# Mutational analysis of a minibinder against ribosomal protein uS10

The target is uS10, a protein of the small ribosomal subunit, from the Terrabacteria group. The site combines the exposed edge of a β-strand, a neighbouring helix and the hydrophobic side chains between them.

Target sequence: MASQVMRITLKAYDHELVDSSAKKIIETVKKNGSQVSGPVPLPTKKEVVTILRATHKYKDSREQFEQRTHKRLIDIINPTQKTTESLSRIEMPAGVYIDIKMKQK

Starting binder, a helical design of 75 residues: DQALDNRFNFLFYFALTVVFGVRYGGEEVSPEKLRSLIRELREAARRTRNPVLRRKLREGIRMLEELLREVEAAQ

The predicted pose of the binder on its target:
């Protein structure tokens, strides 16, 4: 029988938020007896936003703002109904984005 | 609200686990649990503003309704 893996990618602008959320997920999975791998830190995505300002006498001035997206990867191996039900009951804070994919092997 | 959508996303995968567990894993589920889960997914589909997630939730509902018909027919 092929193994199924639930791959969870967590994203947030606040690294403390992403780490606390990852910990909560992992604790829930372990409490229900499922195997878990991670959390694996993925490369931080940086976005630079440039804002152009017109001034009276000069060329446009620029201001640059940097946003960082912190990412964590969690794999749950062969998640059971008990585990997925418990995950569906977790209260996740605002500001965390969760992407879930199911993989075989 | 992103917090709700995160919870609704997990709810969708819980529904998938139930369907596959019964069809392929030799597990059993009561009609009452299926009806309760269908109601939860319907509520989630109404509340989400994310059209991709709404489609996933609607597909989950269809799968659960088909399973419910099979479970009730076997009684």

All structures and all gains or losses in binding are computational predictions, and none has been checked by experiment. Each mutant is built from, and compared with, the best design so far, called the reference. Residues belong to the binder unless marked as the target's.

## 1. N9->D, Y13->F and K33->T

Together, N9->D, Y13->F and K33->T make the modelled interaction much weaker. In the reference, N9 and Y13 of helix 1 rest on target I100, and Y13 also hydrogen-bonds to its backbone and touches target M6 and M102. K33, in helix 2, forms a salt bridge with target E85. The mutant cannot be placed reliably on the target, and the loss cannot be assigned to any one mutation.

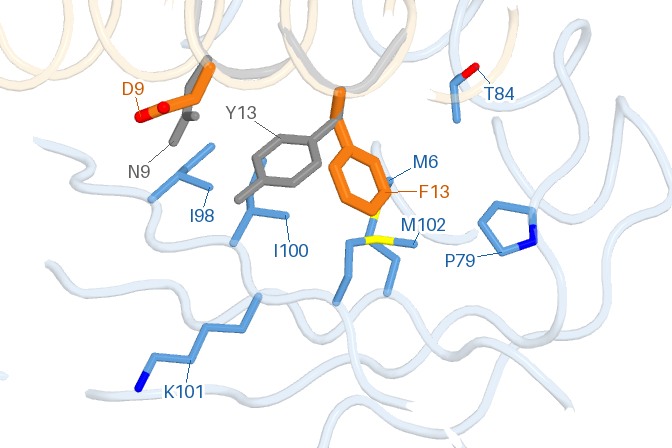
Y13->F and N9->D are overlaid on the reference pose near target M6, I100 and M102, with old side chains gray, new ones orange and target residues blue. Dashes in these pictures mark polar contacts in a single prediction; a bond that most other predictions lack is treated as absent in the text.

## 2. N6->E

N6->E alone sharply weakens the modelled interaction. N6, in helix 1, lies against target M92 and I98 and hydrogen-bonds to the backbone of target V96 and I98. No dependable binding mode emerges for the mutant. An asparagine amide can both donate and accept hydrogen bonds at a strand edge, whereas the longer, charged glutamate only accepts them, which probably spoils the fit.

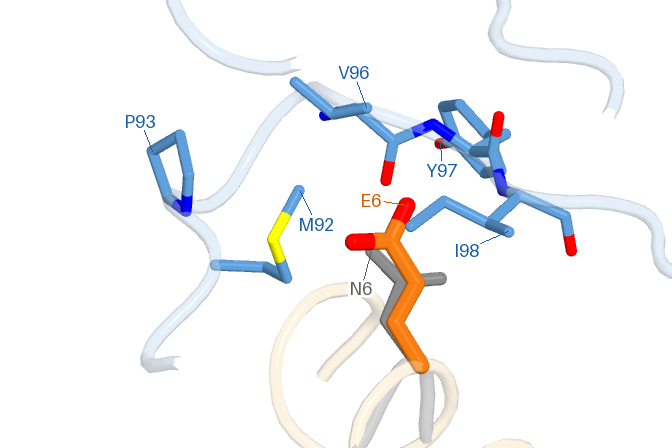
N6->E is overlaid on the reference pose beside target M92, V96 and I98.

## 3. L16->I and F20->Y

With L16->I and F20->Y, the modelled interaction gets stronger. Neither helix 1 position holds a persistent contact with the target before or after, so the contacts do not explain the gain. Both mutations enter the reference.

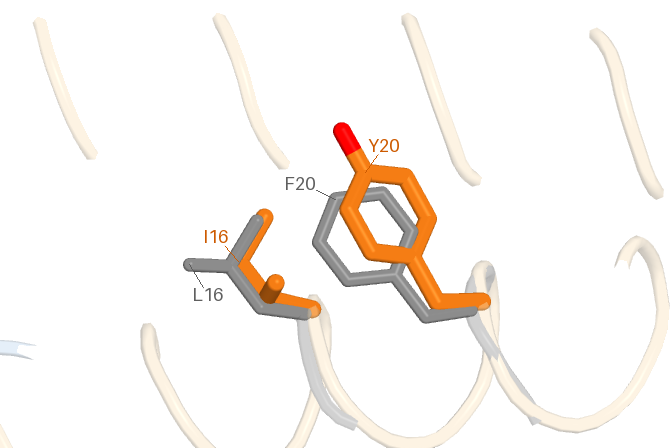
L16->I and F20->Y are shown, with no target residue near enough to draw.

## 4. F14->Y

F14->Y strengthens the modelled interaction and is kept. F14, in helix 1, lies against target Q81, T84 and E85. Tyrosine retains the contacts with target T84 and E85, while Q2 now touches target V96 and hydrogen-bonds to its backbone. A ring bearing a hydroxyl may be better suited to this polar face of the target helix.

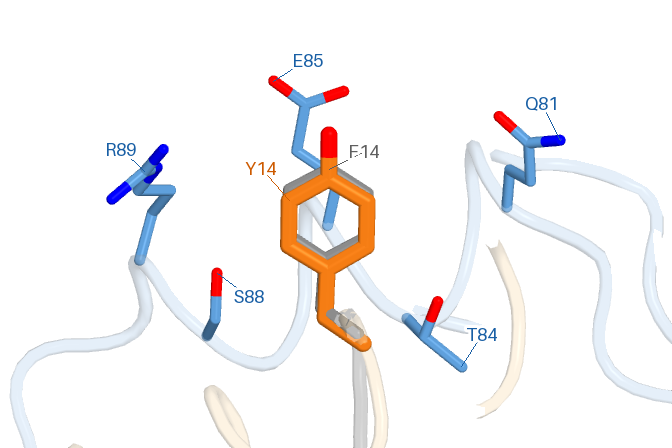
F14->Y is shown beside target Q81, T84 and E85.

## 5. N9->R, Y13->T and E40->Q

The mutant carrying N9->R, Y13->T and E40->Q has a far weaker modelled interaction. Where N9 rests on target I100, R9 only grazes the strand. T13 still meets target M6 and I100 but lacks the tyrosine's backbone hydrogen bond and its contact with target M102. In helix 2, Q40 gives up the salt bridge to target R89. Any of these losses could contribute.

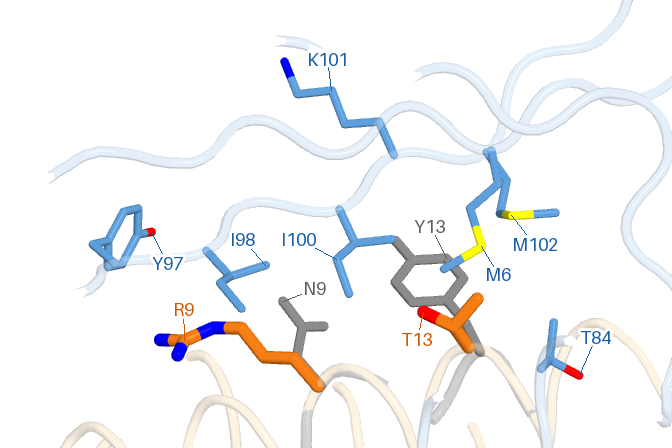
Y13->T and N9->R are shown with target M6, Y97, I98, I100 and M102.

## 6. N9->Q

After N9->Q, the modelled interaction is stronger, and this mutant becomes the reference. Position 9 trades its contact with target I100 for a hydrogen bond to the backbone of target I98. The extra methylene plausibly lets the neutral amide reach the strand edge.

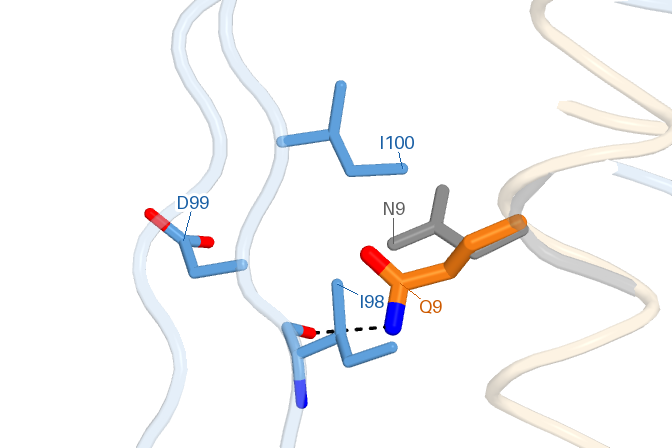
N9->Q is shown next to target I98, D99 and I100.

## 7. Y13->A

Y13->A yields a stronger modelled interaction and is carried forward. Alanine still touches target M6 and I100, without the contact to target M102 or the hydrogen bond to the target I100 backbone. Q9 now bonds to that backbone and settles against target I98 and D99. Removing the ring may let helix 1 sit more snugly on the strand. This apparently outweighs the loss of the F10 contact with target I8, a Y14 hydrogen bond to target E85 and the E40 salt bridge with target R89.

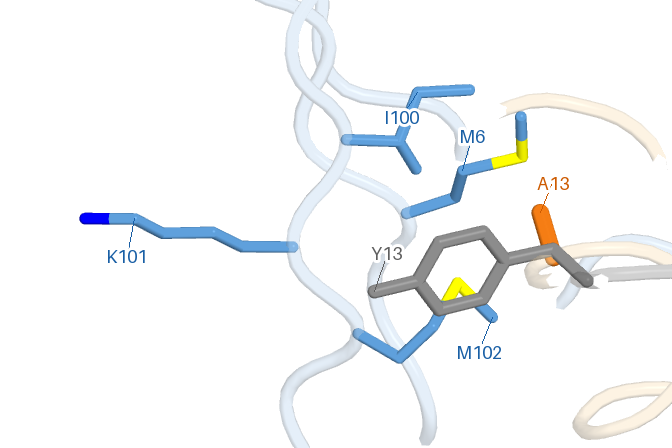
Y13->A is shown with target M6, I100 and M102.

## 8. F10->Q

F10->Q leaves the modelled interaction much weaker. F10 projects from helix 1 into a largely hydrophobic patch formed by target M6, I25, L87, S88, I98 and I100. Glutamine still touches target S88 and I98 and hydrogen-bonds to the backbone of target L87 and I90. These bonds probably fail to repay the cost of burying a polar amide among nonpolar side chains.

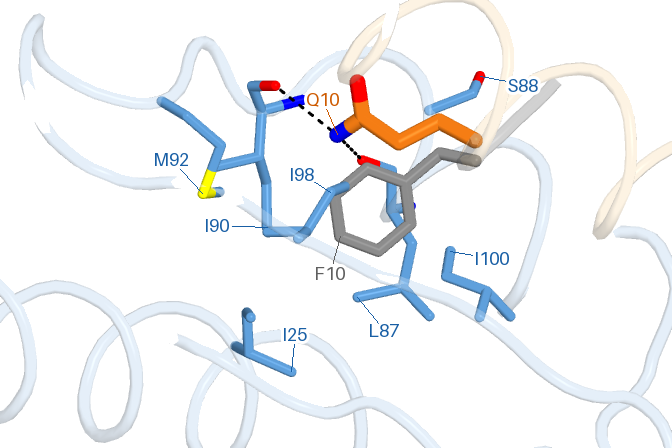
F10->Q is shown among target I25, L87, S88, I90, I98 and I100.

## 9. F12->W

With F12->W, the modelled interaction is essentially unchanged, so F12 stays. This helix 1 residue leans on target M102, and the larger indole also reaches target I100. The added contact brings no evident benefit.

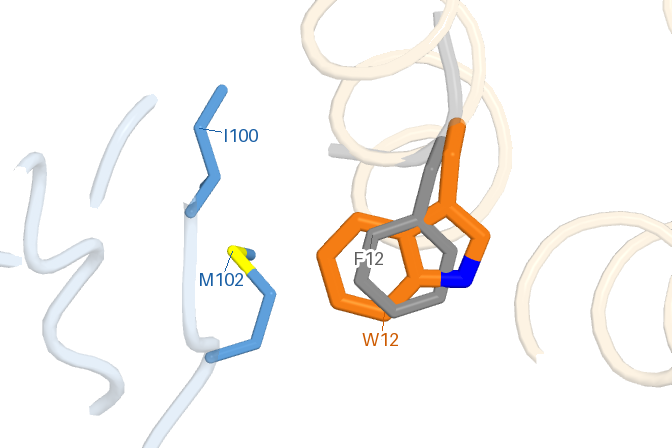
F12->W is shown beside target I100 and M102.

## 10. Q9->K

Q9->K weakens the modelled interaction. Q9 lies along target I98, D99 and I100 and bonds to the backbone of the last, whereas lysine makes only a hydrogen bond to the target I98 backbone. F10, F12 and Y14 lose touch with target M6, M102 and Q81, respectively, although Q2 gains backbone bonds to target G95 and V96. Lysine forms no salt bridge with nearby target D99, and a neutral amide seems the better match here.

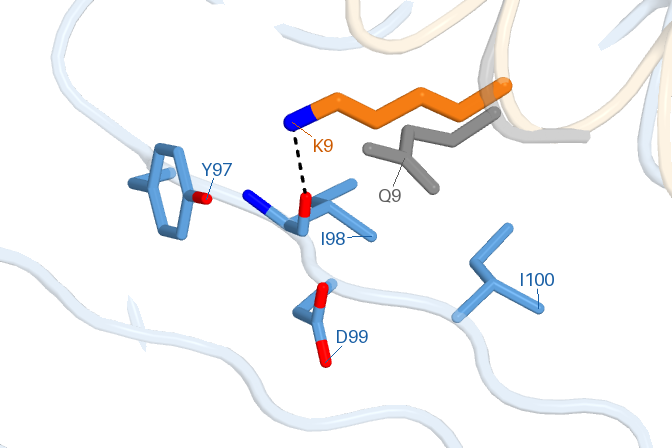
Q9->K is shown along target I98, D99 and I100.

## 11. Q2->N

Q2->N makes little difference to the modelled interaction and is not retained. At the start of helix 1, either amide rests on target Y97. Asparagine adds a hydrogen bond to the target V96 backbone and Q9 gains one to target D99, while Y14 loses contact with target Q81. Such bonds may offer little over those made with water.

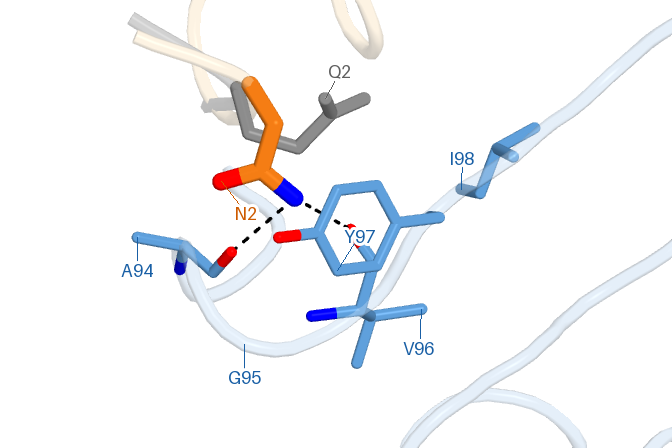
Q2->N is shown near target G95, V96 and Y97.

## 12. F10->I

Under F10->I, the modelled interaction holds about level, and the reference keeps F10. Of the phenylalanine's broad contacts, isoleucine preserves only that with target S88. Elsewhere, Q2 touches target G95 and bonds to the target V96 backbone, and Q9 bonds to target D99, which may compensate. The contrast with glutamine suggests that nonpolar character matters more here than the ring itself.

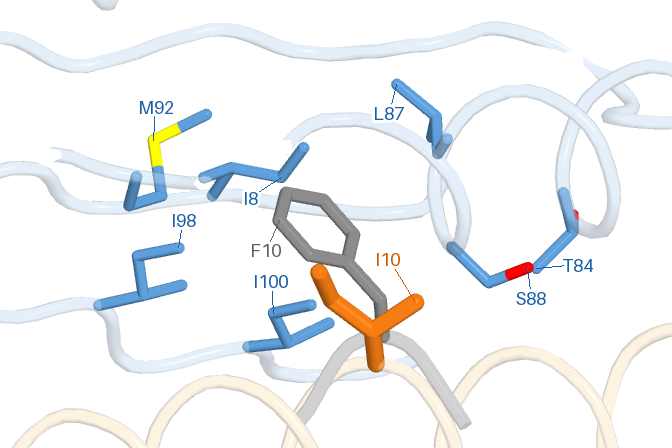
F10->I is shown with target L87, S88, I98 and I100.

## 13. L11->F

L11->F has no appreciable effect on the modelled interaction, so L11 remains. In helix 1, leucine only brushes target S88, and phenylalanine contacts it more fully. A small polar serine presumably gives the ring little hydrophobic surface to cover.

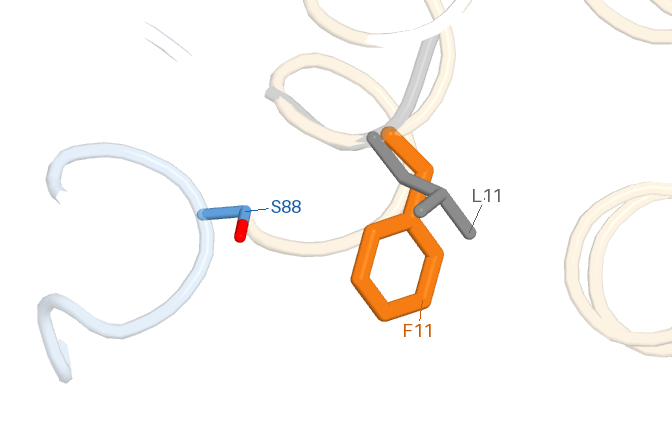
L11->F is shown beside target S88.

## 14. N6->Q, Y20->E and E27->A

When N6->Q, Y20->E and E27->A are combined, the modelled interaction gets far weaker. The backbone hydrogen bonds of position 6 shift from target V96 and I98 to target P93 and V96, and Q2 moves from target Y97 to target G95 and V96. In the current reference Y20 lies against target Q4 and Q104, which glutamate scarcely reaches. In the loop after helix 1, A27 loses the hydrogen bond to target Q81. The result fits the sensitivity of position 6 seen with N6->E but does not isolate it.

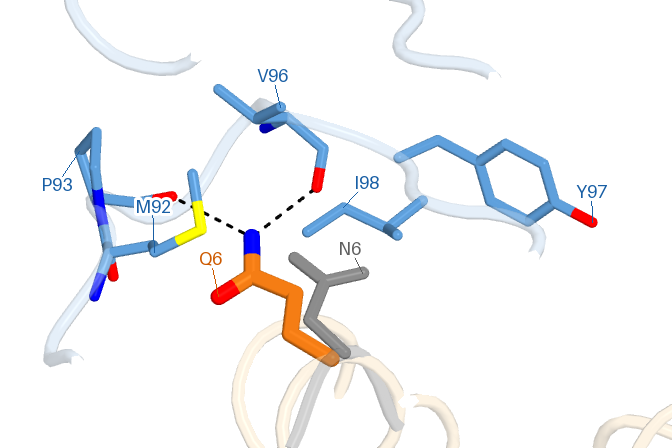
N6->Q is shown with target P93, V96 and I98.

## 15. A3->V, E28->P and L41->V

A3->V, E28->P and L41->V jointly make the modelled interaction stronger, and all are kept. In helix 1, A3 only skims target M92 and A94, whereas valine sits against target A94. Loop residue 28 loses a marginal contact with target Q81. Its neighbour E27 now touches target T80, and its hydrogen bonding to target Q81 shifts to involve the backbones. Position 41, in helix 2, makes no lasting target contact in either form. Better nonpolar packing and a stiffer loop are both plausible causes, but they cannot be separated.

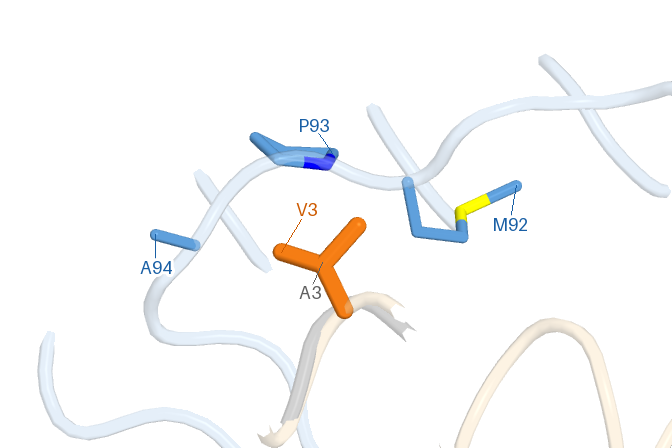
A3->V is shown near target M92, P93 and A94.

## 16. T17->I

T17->I greatly weakens the modelled interaction. T17, in helix 1, fits against target T80, Q81 and T84. Isoleucine leaves target T84 and picks up target P79 and M102. Meanwhile, F10 loses target M6, and E27 loses both target T80 and its bond to the target Q81 backbone. The bulkier side chain, lacking a hydroxyl, probably fits this polar spot poorly and disturbs the adjacent loop.

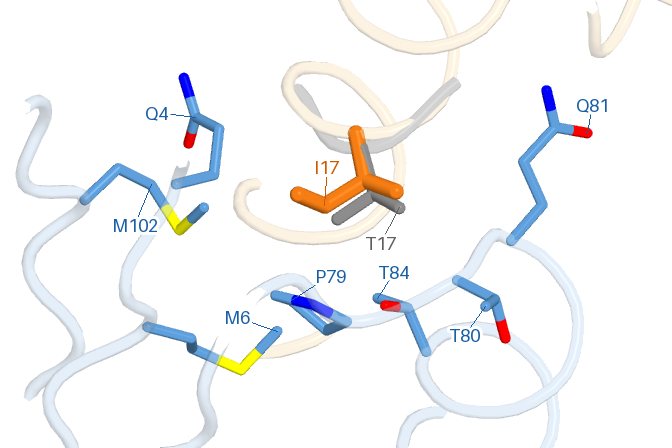
T17->I is shown among target P79, T80, Q81, T84 and M102.

## Final design and interface requirements

Mutant 15 is the best design overall, with a modelled interaction far stronger than that of the start. It carries A3->V, N9->Q, Y13->A, F14->Y, L16->I, F20->Y, E28->P and L41->V.

Final sequence: DQVLDNRFQFLFAYAITVVYGVRYGGEPVSPEKLRSLIREVREAARRTRNPVLRRKLREGIRMLEELLREVEAAQ

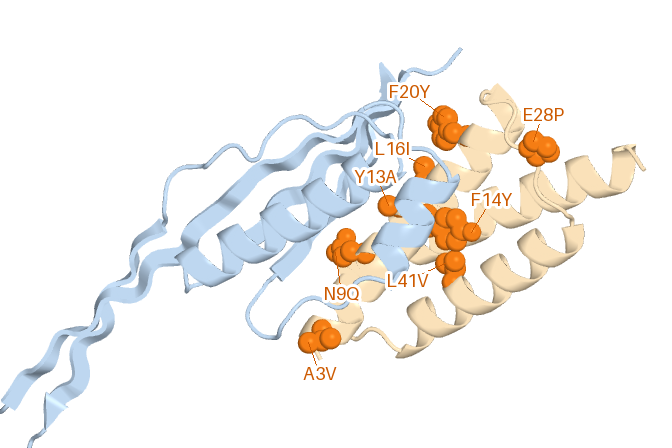
The final complex is shown with the target pale blue, the binder pale orange and side chains that differ from the start as orange spheres.

The predictions favor a helix that presents neutral amides to the target's strand edge: N6 to the backbone of target V96 and I98, and Q9 to that of target I100. They also favor a nonpolar residue at position 10, a small alanine at 13, and Y14 and T17 against the polar face of the target helix. Around this core, V3, F12, I16, Y20 and E27 add contacts, and K33 and K56 pair with target E85 and D99, respectively, although their individual contributions are not established.

The predictions disfavor glutamate at position 6, lysine at 9, glutamine at 10 and isoleucine at 17. Larger side chains at 11 and 12 add contact without a predicted gain, so matching the size and polarity of each spot appears more useful than simply enlarging the interface.